Scientist: The surface this binder covers is mostly helical, with hydrophobic side chains, several arginines and an adjoining strand. It belongs to a bacterial DUF559 domain-containing protein, and the binder is a 69-residue minibinder.

Target: MLPFNKRLKCFARALRRNMTDAENRIWAKIRRKQLKGHQFYRQKNIGNYIVDFYCPAANLIIEIDGGQHYSDEGLRRDAVREKYLEHLGFEVIRFSDRDVFENLEAVLDIVSDHLVSVEP

Starting binder: EKEFKKNLKAMTLKEIKKIFKKFYLEDEEEFKKQNPYTGGMSKEEWADDSAQDSVDQLYEEYAEEFKNQ

The two are predicted to dock like this:
Amino acid sequence: MLPFNKRLKCFARALRRNMTDAENRIWAKIRRKQLKGHQFYRQKNIGNYIVDFYCPAANLIIEIDGGQHYSDEGLRRDAVREKYLEHLGFEVIRFSDRDVFENLEAVLDIVSDHLVSVEP
Amino acid sequence: EKEFKKNLKAMTLKEIKKIFKKFYLEDEEEFKKQNPYTGGMSKEEWADDSAQDSVDQLYEEYAEEFKNQ
Repeated sequence: MLPFNKRLKCFARALRRNMTDAENRIWAKIRRKQLKGHQFYRQKNIGNYIVDFYCPAANLIIEIDGGQHYSDEGLRRDAVREKYLEHLGFEVIRFSDRDVFENLEAVLDIVSDHLVSVEP
Repeated sequence: EKEFKKNLKAMTLKEIKKIFKKFYLEDEEEFKKQNPYTGGMSKEEWADDSAQDSVDQLYEEYAEEFKNQ
């Protein structure tokens, strides 16, 4: 089973190696159902896209934008991506790295507001 | 990928967690990188918690292969 164990190792590494410092800060606060008991996943494949964070119970996607998407081509790709995800029934909220570094509590408050709308 | 899914079907989530935990216990550099975000977990606690995160994510992606567990 050497190839199988290697594949599991690659799976585990992929979840962690692609995360920015901003993403790690958010994950630390939402992982393991810490935020209103909701399960989040990271680096989730949805269609042709990999989203930063995903909460299935709320159909909520969270994107952390490093600012590289402000070219004309980047803006068009972001619009196509958002339309696709919204068409599938997901709600997409987007924060910058700066939002996370400077205002993490406000980011979490906004995320929490989207979770309250899902349940009693 | 078909072979990977076949092997997943042959294993319990507990067995897979043990494999993940071994990977995390061996990864000192990742522990040092992640530890500032853990609130002071020991390496053992971090490895166990990280293994469970990996299992939860694996289950979300491959739920069909684990239906009978």

Colleague: Every structure and effect on binding here is computed by a predictive model, not measured. Each design is built on the running best and compared with it.

Scientist: The first replacements are F20L and F23Y. Binder F20 touches target L8, F11 and A12, and binder F23 touches target N5, L8 and K9. What is the predicted effect on binding?

Colleague: None, so the starting design stays. Binder L20 keeps only target L8, and Y23 only target K9, while binder E61 picks up target F11. The contacts don't explain why these losses are tolerated.

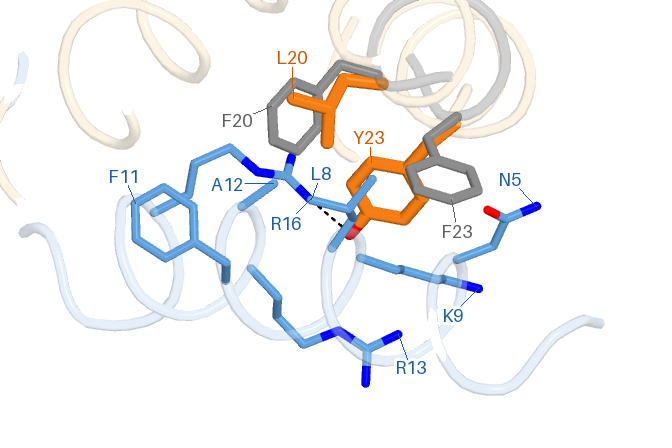
F20L and F23Y near target L8, K9, F11 and A12, with old side chains gray, new ones orange and target residues blue. In every panel, a dashed line is a polar contact in that particular model; only those that persist from model to model count as bonds in the text.

Scientist: Binder I16 rests on target L8. Is I16L predicted to bind more strongly?

Colleague: No, equivalently, and it isn't kept. Leucine touches target F4 as well as L8, but two similar hydrophobic side chains probably do much the same job.

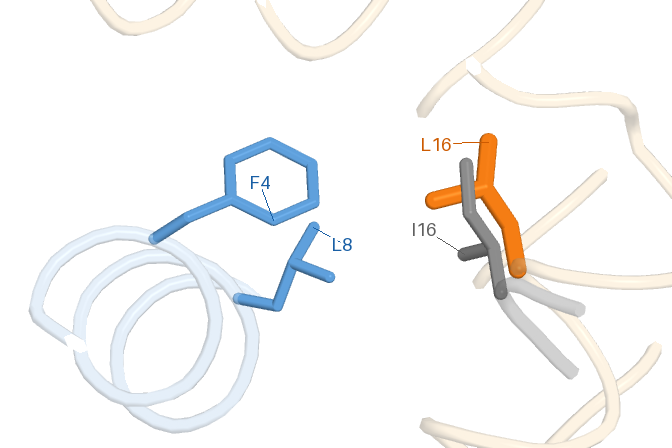
I16L beside target F4 and L8.

Scientist: How do E60F and A63P together rank? Binder E60 lies against target Y41 and forms a salt bridge with K44, while A63, in a binder loop, has no lasting contact.

Colleague: Above the running best in the prediction, so both carry forward. The phenylalanine contacts target Y41, K44, Y54 and P56, and the proline stays clear of the target. Covering this largely nonpolar patch may outweigh the lost salt bridge, but neither replacement is tested alone.

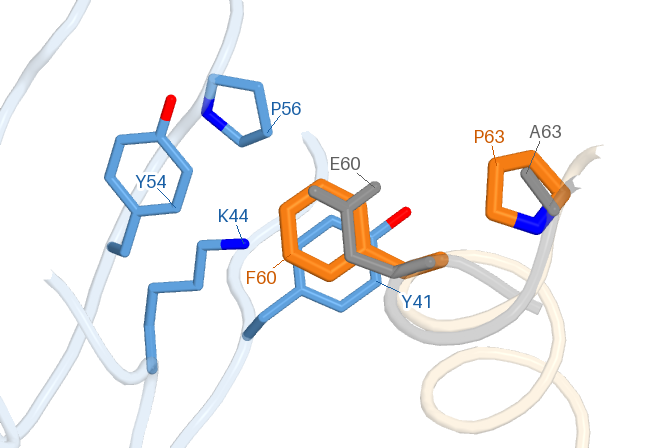
E60F and A63P, with target Y41, K44, Y54 and P56.

Scientist: Binder Q52 leans on target R32, and binder Y62 now only grazes target R7 and F11. What do Q52Y and Y62Q do?

Colleague: They cause a large predicted decline and are dropped. The new tyrosine still meets target R32, the glutamine has no stable partner, and binder I16 loses target L8. The loss could come from either replacement.

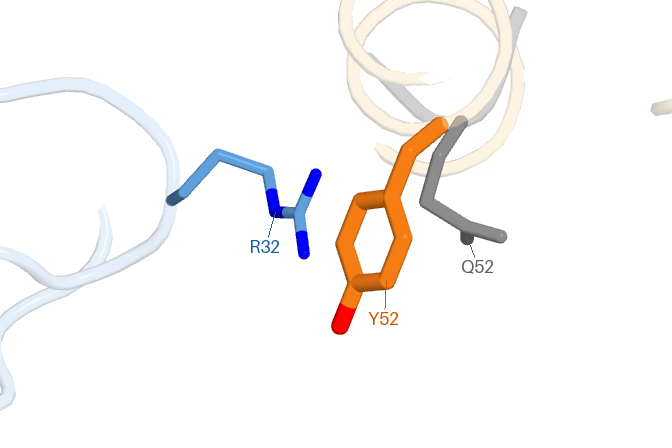
Q52Y beside target R32.

Scientist: Binder D49 forms salt bridges with target R31 and R32. Does D49S make a stronger binder?

Colleague: Yes, it is predicted to be stronger and becomes the running best. Serine hydrogen-bonds to target R31 through both side chain and backbone. Binder D53 gains contact with target W27 and a salt bridge to R32, so a small neutral neighbour may let that aspartate engage better.

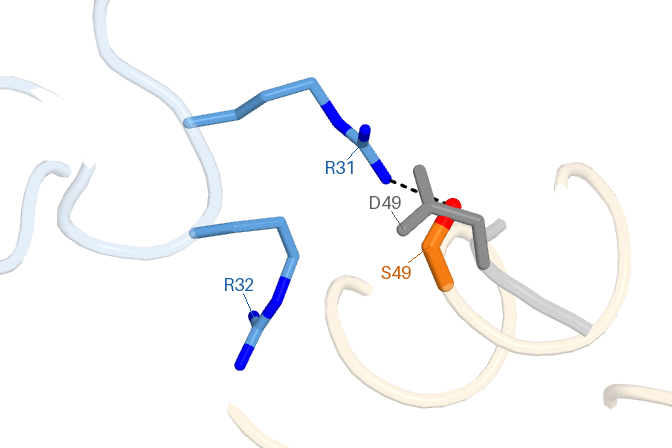
D49S beside target R31 and R32.

Scientist: Binder Q57 sits against target F11, L15 and Y41 and hydrogen-bonds to the R42 backbone. Where does Q57W rank?

Colleague: Far below the running best in predicted binding. Tryptophan keeps the packing partners and adds target K44, but loses the hydrogen bond. That loss or its bulk may be responsible.

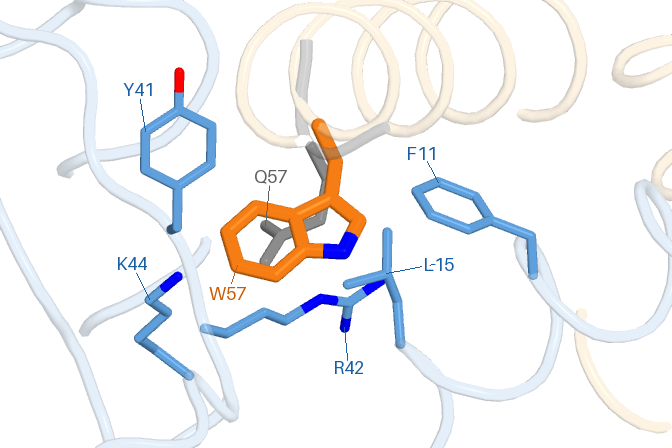
Q57W among target F11, L15, Y41, R42 and K44.

Scientist: T38, in the binder's third helix, has no regular partner on the target. What is the predicted consequence of T38Y?

Colleague: Essentially none, so threonine stays. The ring reaches target A28 and R31, but this extra contact apparently adds little.

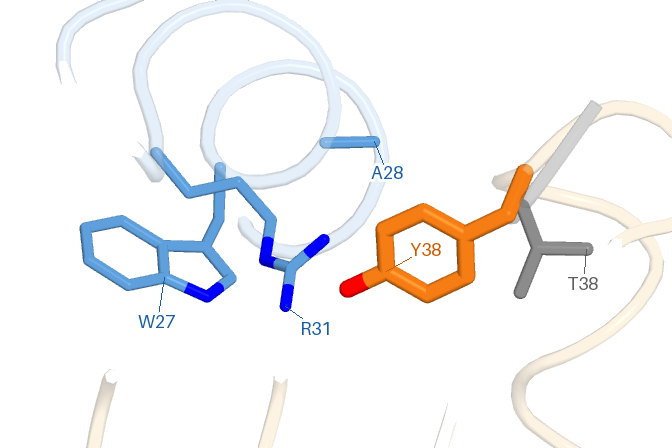
T38Y near target W27, A28 and R31.

Scientist: Binder F60 covers target Y41, K44, Y54 and P56. Is F60Y stronger?

Colleague: No, it is modelled as equivalent, and phenylalanine stays. Tyrosine covers the same residues and adds a hydrogen bond to target K44, which may only replace one made with water.

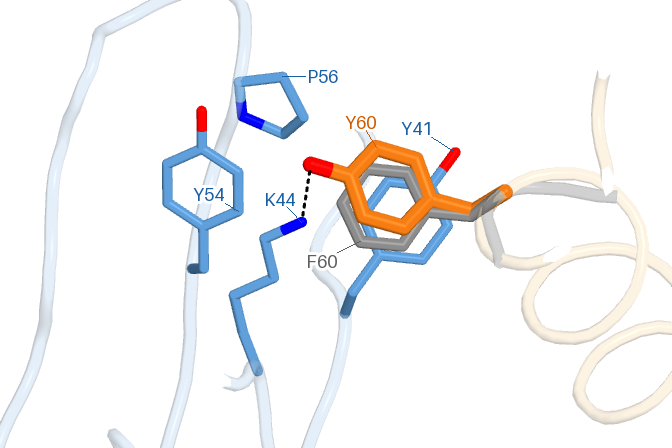
F60Y against target Y41, K44, Y54 and P56.

Scientist: Binder E30 makes a salt bridge with target R16. How does E30R compare with the running best?

Colleague: It is predicted to fall below it. Arginine still touches target R16 and bonds to its backbone, but the binder shifts. Despite new contacts elsewhere, binder E1 and F4 lose target R7, and binder F4 also leaves target F4. Putting like charges together is the likely cause.

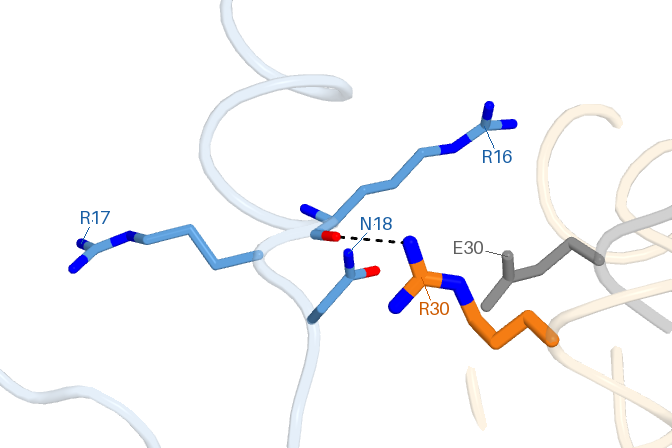
E30R near target R16, R17 and N18.

Scientist: Binder F23 spans target N5, L8 and K9, while binder Q34 brushes target R16 and N24. What follows from F23V with Q34S?

Colleague: A predicted decline. Valine retains only target K9, serine hydrogen-bonds to target R16, and binder Y37 loses its hold on target D21. Tyrosine at binder position 23 shed the same contacts without a penalty, so the disturbance at Y37 may matter more, though the replacements aren't separated.

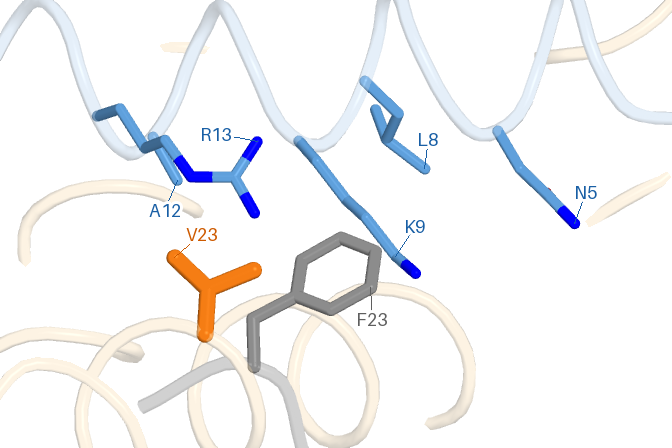
F23V near target N5, L8 and K9.

Scientist: Binder D53 touches target W27 and pairs with R31 and R32, and binder E61 rests on target F11. Do D53E and E61Y strengthen binding?

Colleague: No, it is expected to weaken. The new glutamate hydrogen-bonds to target W27 and forms salt bridges with R31 and R42. The tyrosine adds target K44 and bonds to the Q43 and N45 backbone. Binder S49 loses its backbone bond to target R31, which may contribute, but the contacts give no clear explanation.

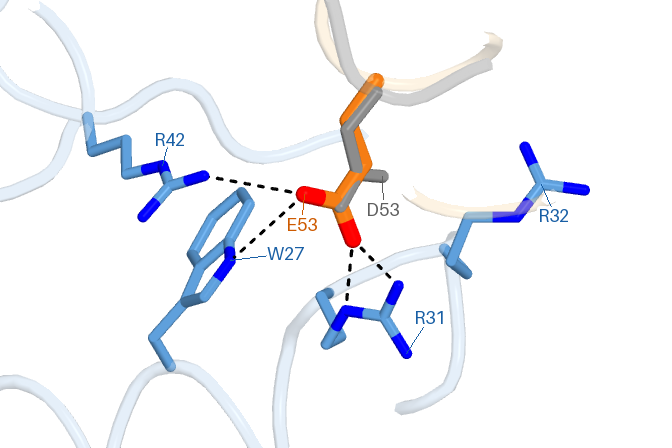
D53E among target W27, R31, R32 and R42.

Scientist: Binder D56 has a salt bridge to target R32. Where would you place D56E?

Colleague: Level with the running best in the prediction, so it isn't adopted. Glutamate keeps the bridge and adds a hydrogen bond to target Q39, seemingly of little value.

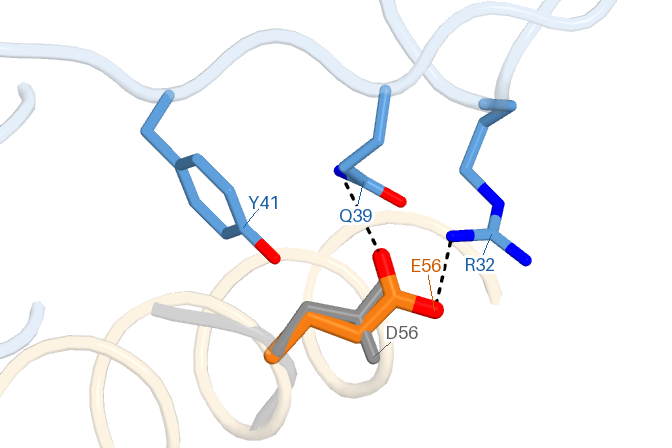
D56E near target R32, Q39 and Y41.

Scientist: Binder S50 only just reaches target R31. What effect does S50A have?

Colleague: No appreciable one is predicted, and serine stays. Alanine makes the same faint contact, suggesting that the hydroxyl contributes little.

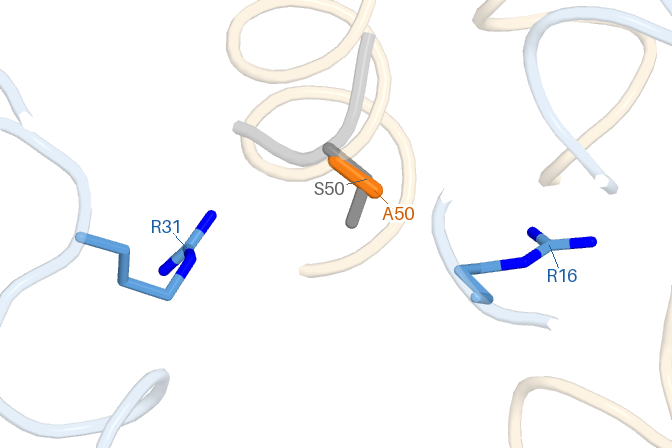
S50A with target R16 and R31.

Scientist: Binder I19 contacts target N5 and L8. Binder Y37 hydrogen-bonds to target D21 and lies along N24 and R25. Is a design with I19H and Y37H stronger?

Colleague: No, it is computed to be weaker. Binder H19 keeps target L8 and hydrogen-bonds to N5, but binder H37 hardly reaches target D21, R25 and A28. Histidine is probably too short to replace that tyrosine, although added polarity at position 19 could also cost something.

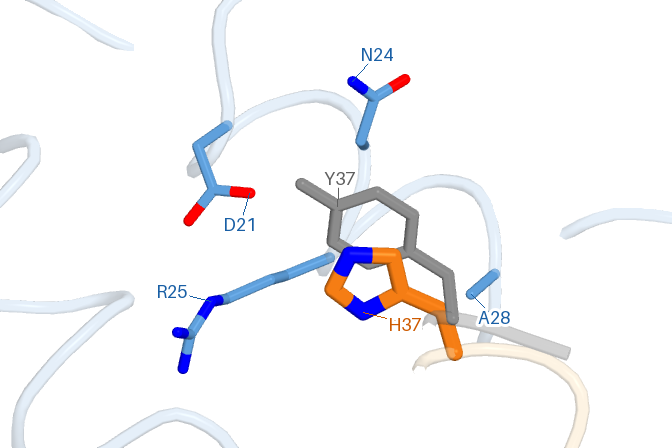
Y37H near target D21, N24, R25 and A28.

Scientist: Binder S54 skims target F11, A12 and L15, and binder F60 covers target Y41, K44, Y54 and P56. How does S54D with F60V rank?

Colleague: Above the running best in predicted binding, and both are kept. Aspartate settles against target A12, valine holds only target Y41 and K44, and binder F23 gains target M1. These contacts offer no obvious reason for the gain.

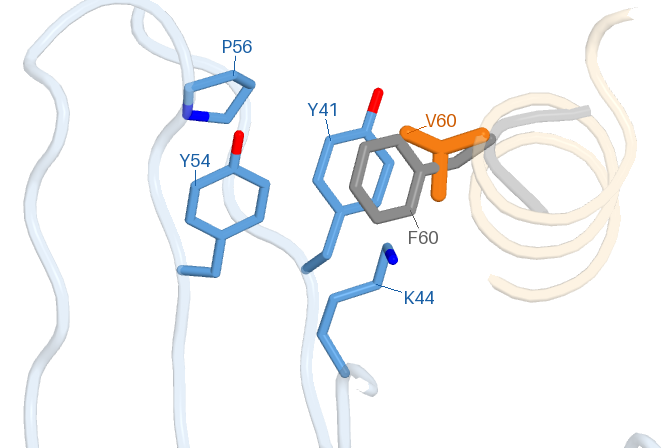
F60V with target Y41, K44, Y54 and P56.

Scientist: Binder Q52 meets target R32 through packing and a backbone hydrogen bond, and binder D56 forms a salt bridge with it. What is the consequence of Q52I with D56S?

Colleague: Next to none in the prediction, so neither is kept. Isoleucine still lies against target R32, while serine only brushes target Q39 and Y41. Binder positions 53 and 56 both lose their bridges to that arginine, which suggests those are dispensable here.

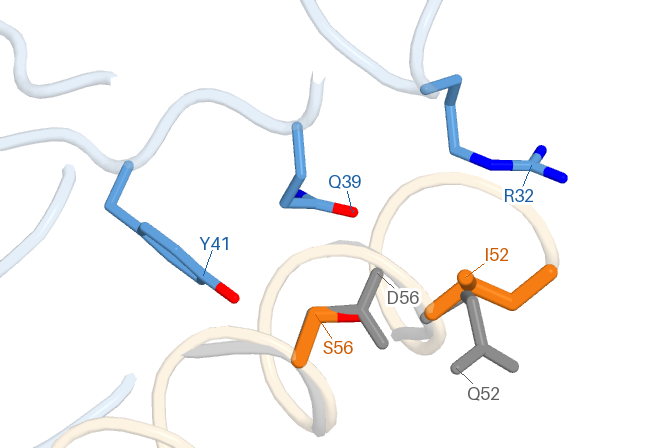
Q52I and D56S near target R32, Q39 and Y41.

Scientist: Binder F20 still sits on target L8, F11 and A12. Does F20E bind more tightly?

Colleague: No, the prediction is weaker binding. Glutamate keeps only target L8. Leucine had that same single contact and was tolerated alongside F23Y, so the likely problem is a charge on a hydrophobic surface.

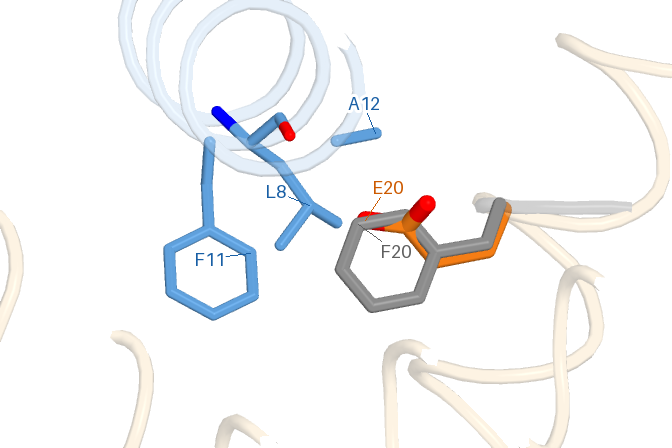
F20E beside target L8, F11 and A12.

Scientist: Binder V60 touches target Y41 and K44. Where does V60F rank?

Colleague: Level with the running best as modelled, so valine stays. The ring regains target Y54 and P56 to no clear benefit. Since the two residues perform alike here, the earlier gain from S54D with F60V probably comes from the aspartate.

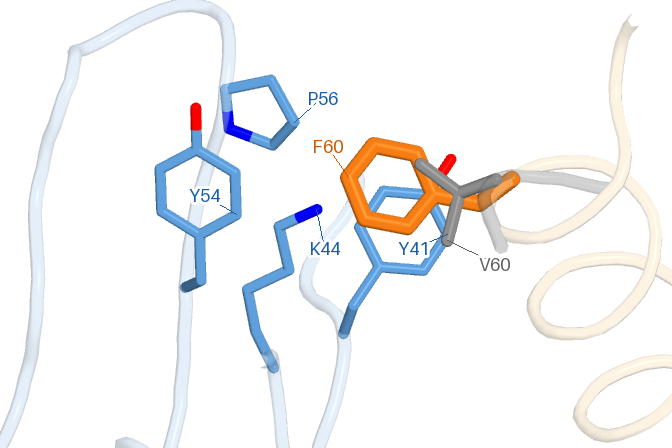
V60F against target Y41, K44, Y54 and P56.

Scientist: Binder D54 touches target A12, and binder Q57 contacts target F11, L15, Y41 and the R42 backbone. What do D54S and Q57N do to binding?

Colleague: They bring a large predicted decline. Serine makes only glancing contacts, while asparagine keeps glutamine's partners, hydrogen bond included. Elsewhere the binder loses its contact with target M1, a salt bridge to R32 and a hydrogen bond to R7. Removing the aspartate probably explains part of this, and the shorter amide may strain the fit.

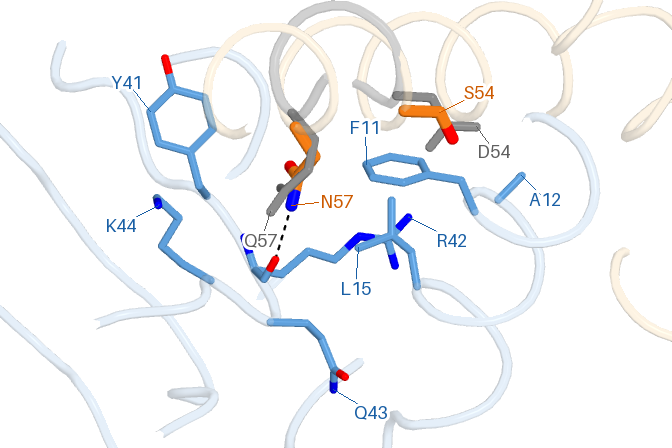
D54S and Q57N near target F11, A12, L15, Y41 and R42.

Scientist: Which design is best overall?

Colleague: The one carrying D49S, S54D, E60V and A63P. It is predicted to bind far better than the start, with a confidently modelled interface.

Final binder: EKEFKKNLKAMTLKEIKKIFKKFYLEDEEEFKKQNPYTGGMSKEEWADSSAQDDVDQLYVEYPEEFKNQ

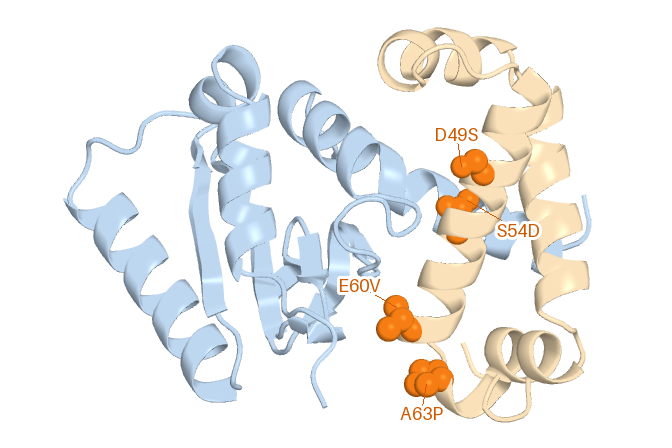
The whole final complex, with the target pale blue, the binder pale orange and side chains that differ from the start as orange spheres.

Scientist: So what does this target want from a binder?

Colleague: The predictions favor hydrophobic cover over target F4, L8, F11 and A12, supplied by binder residues including F4, I16, I19, F20, F23 and L58. In the binder's third helix, they favor an acid at 30 facing target R16 and a tyrosine at 37 reaching target D21.

In its fourth helix, they favor serine at 49 and aspartate at 53 around target R31, aspartate at 54, and glutamine at 57, which combines packing with a bond to the target R42 backbone. Valine or an aromatic residue serves at binder position 60, against target Y41 and K44. The binder's P63 is retained, but its own contribution is unknown.

They argue against a negative charge at binder position 20, a positive one at 30 and tryptophan at 57. Shortening 37 or 57, lengthening 53 and removing the tyrosine at 62 also look risky, though that evidence comes from paired replacements. Extra contacts alone often leave predicted binding unchanged.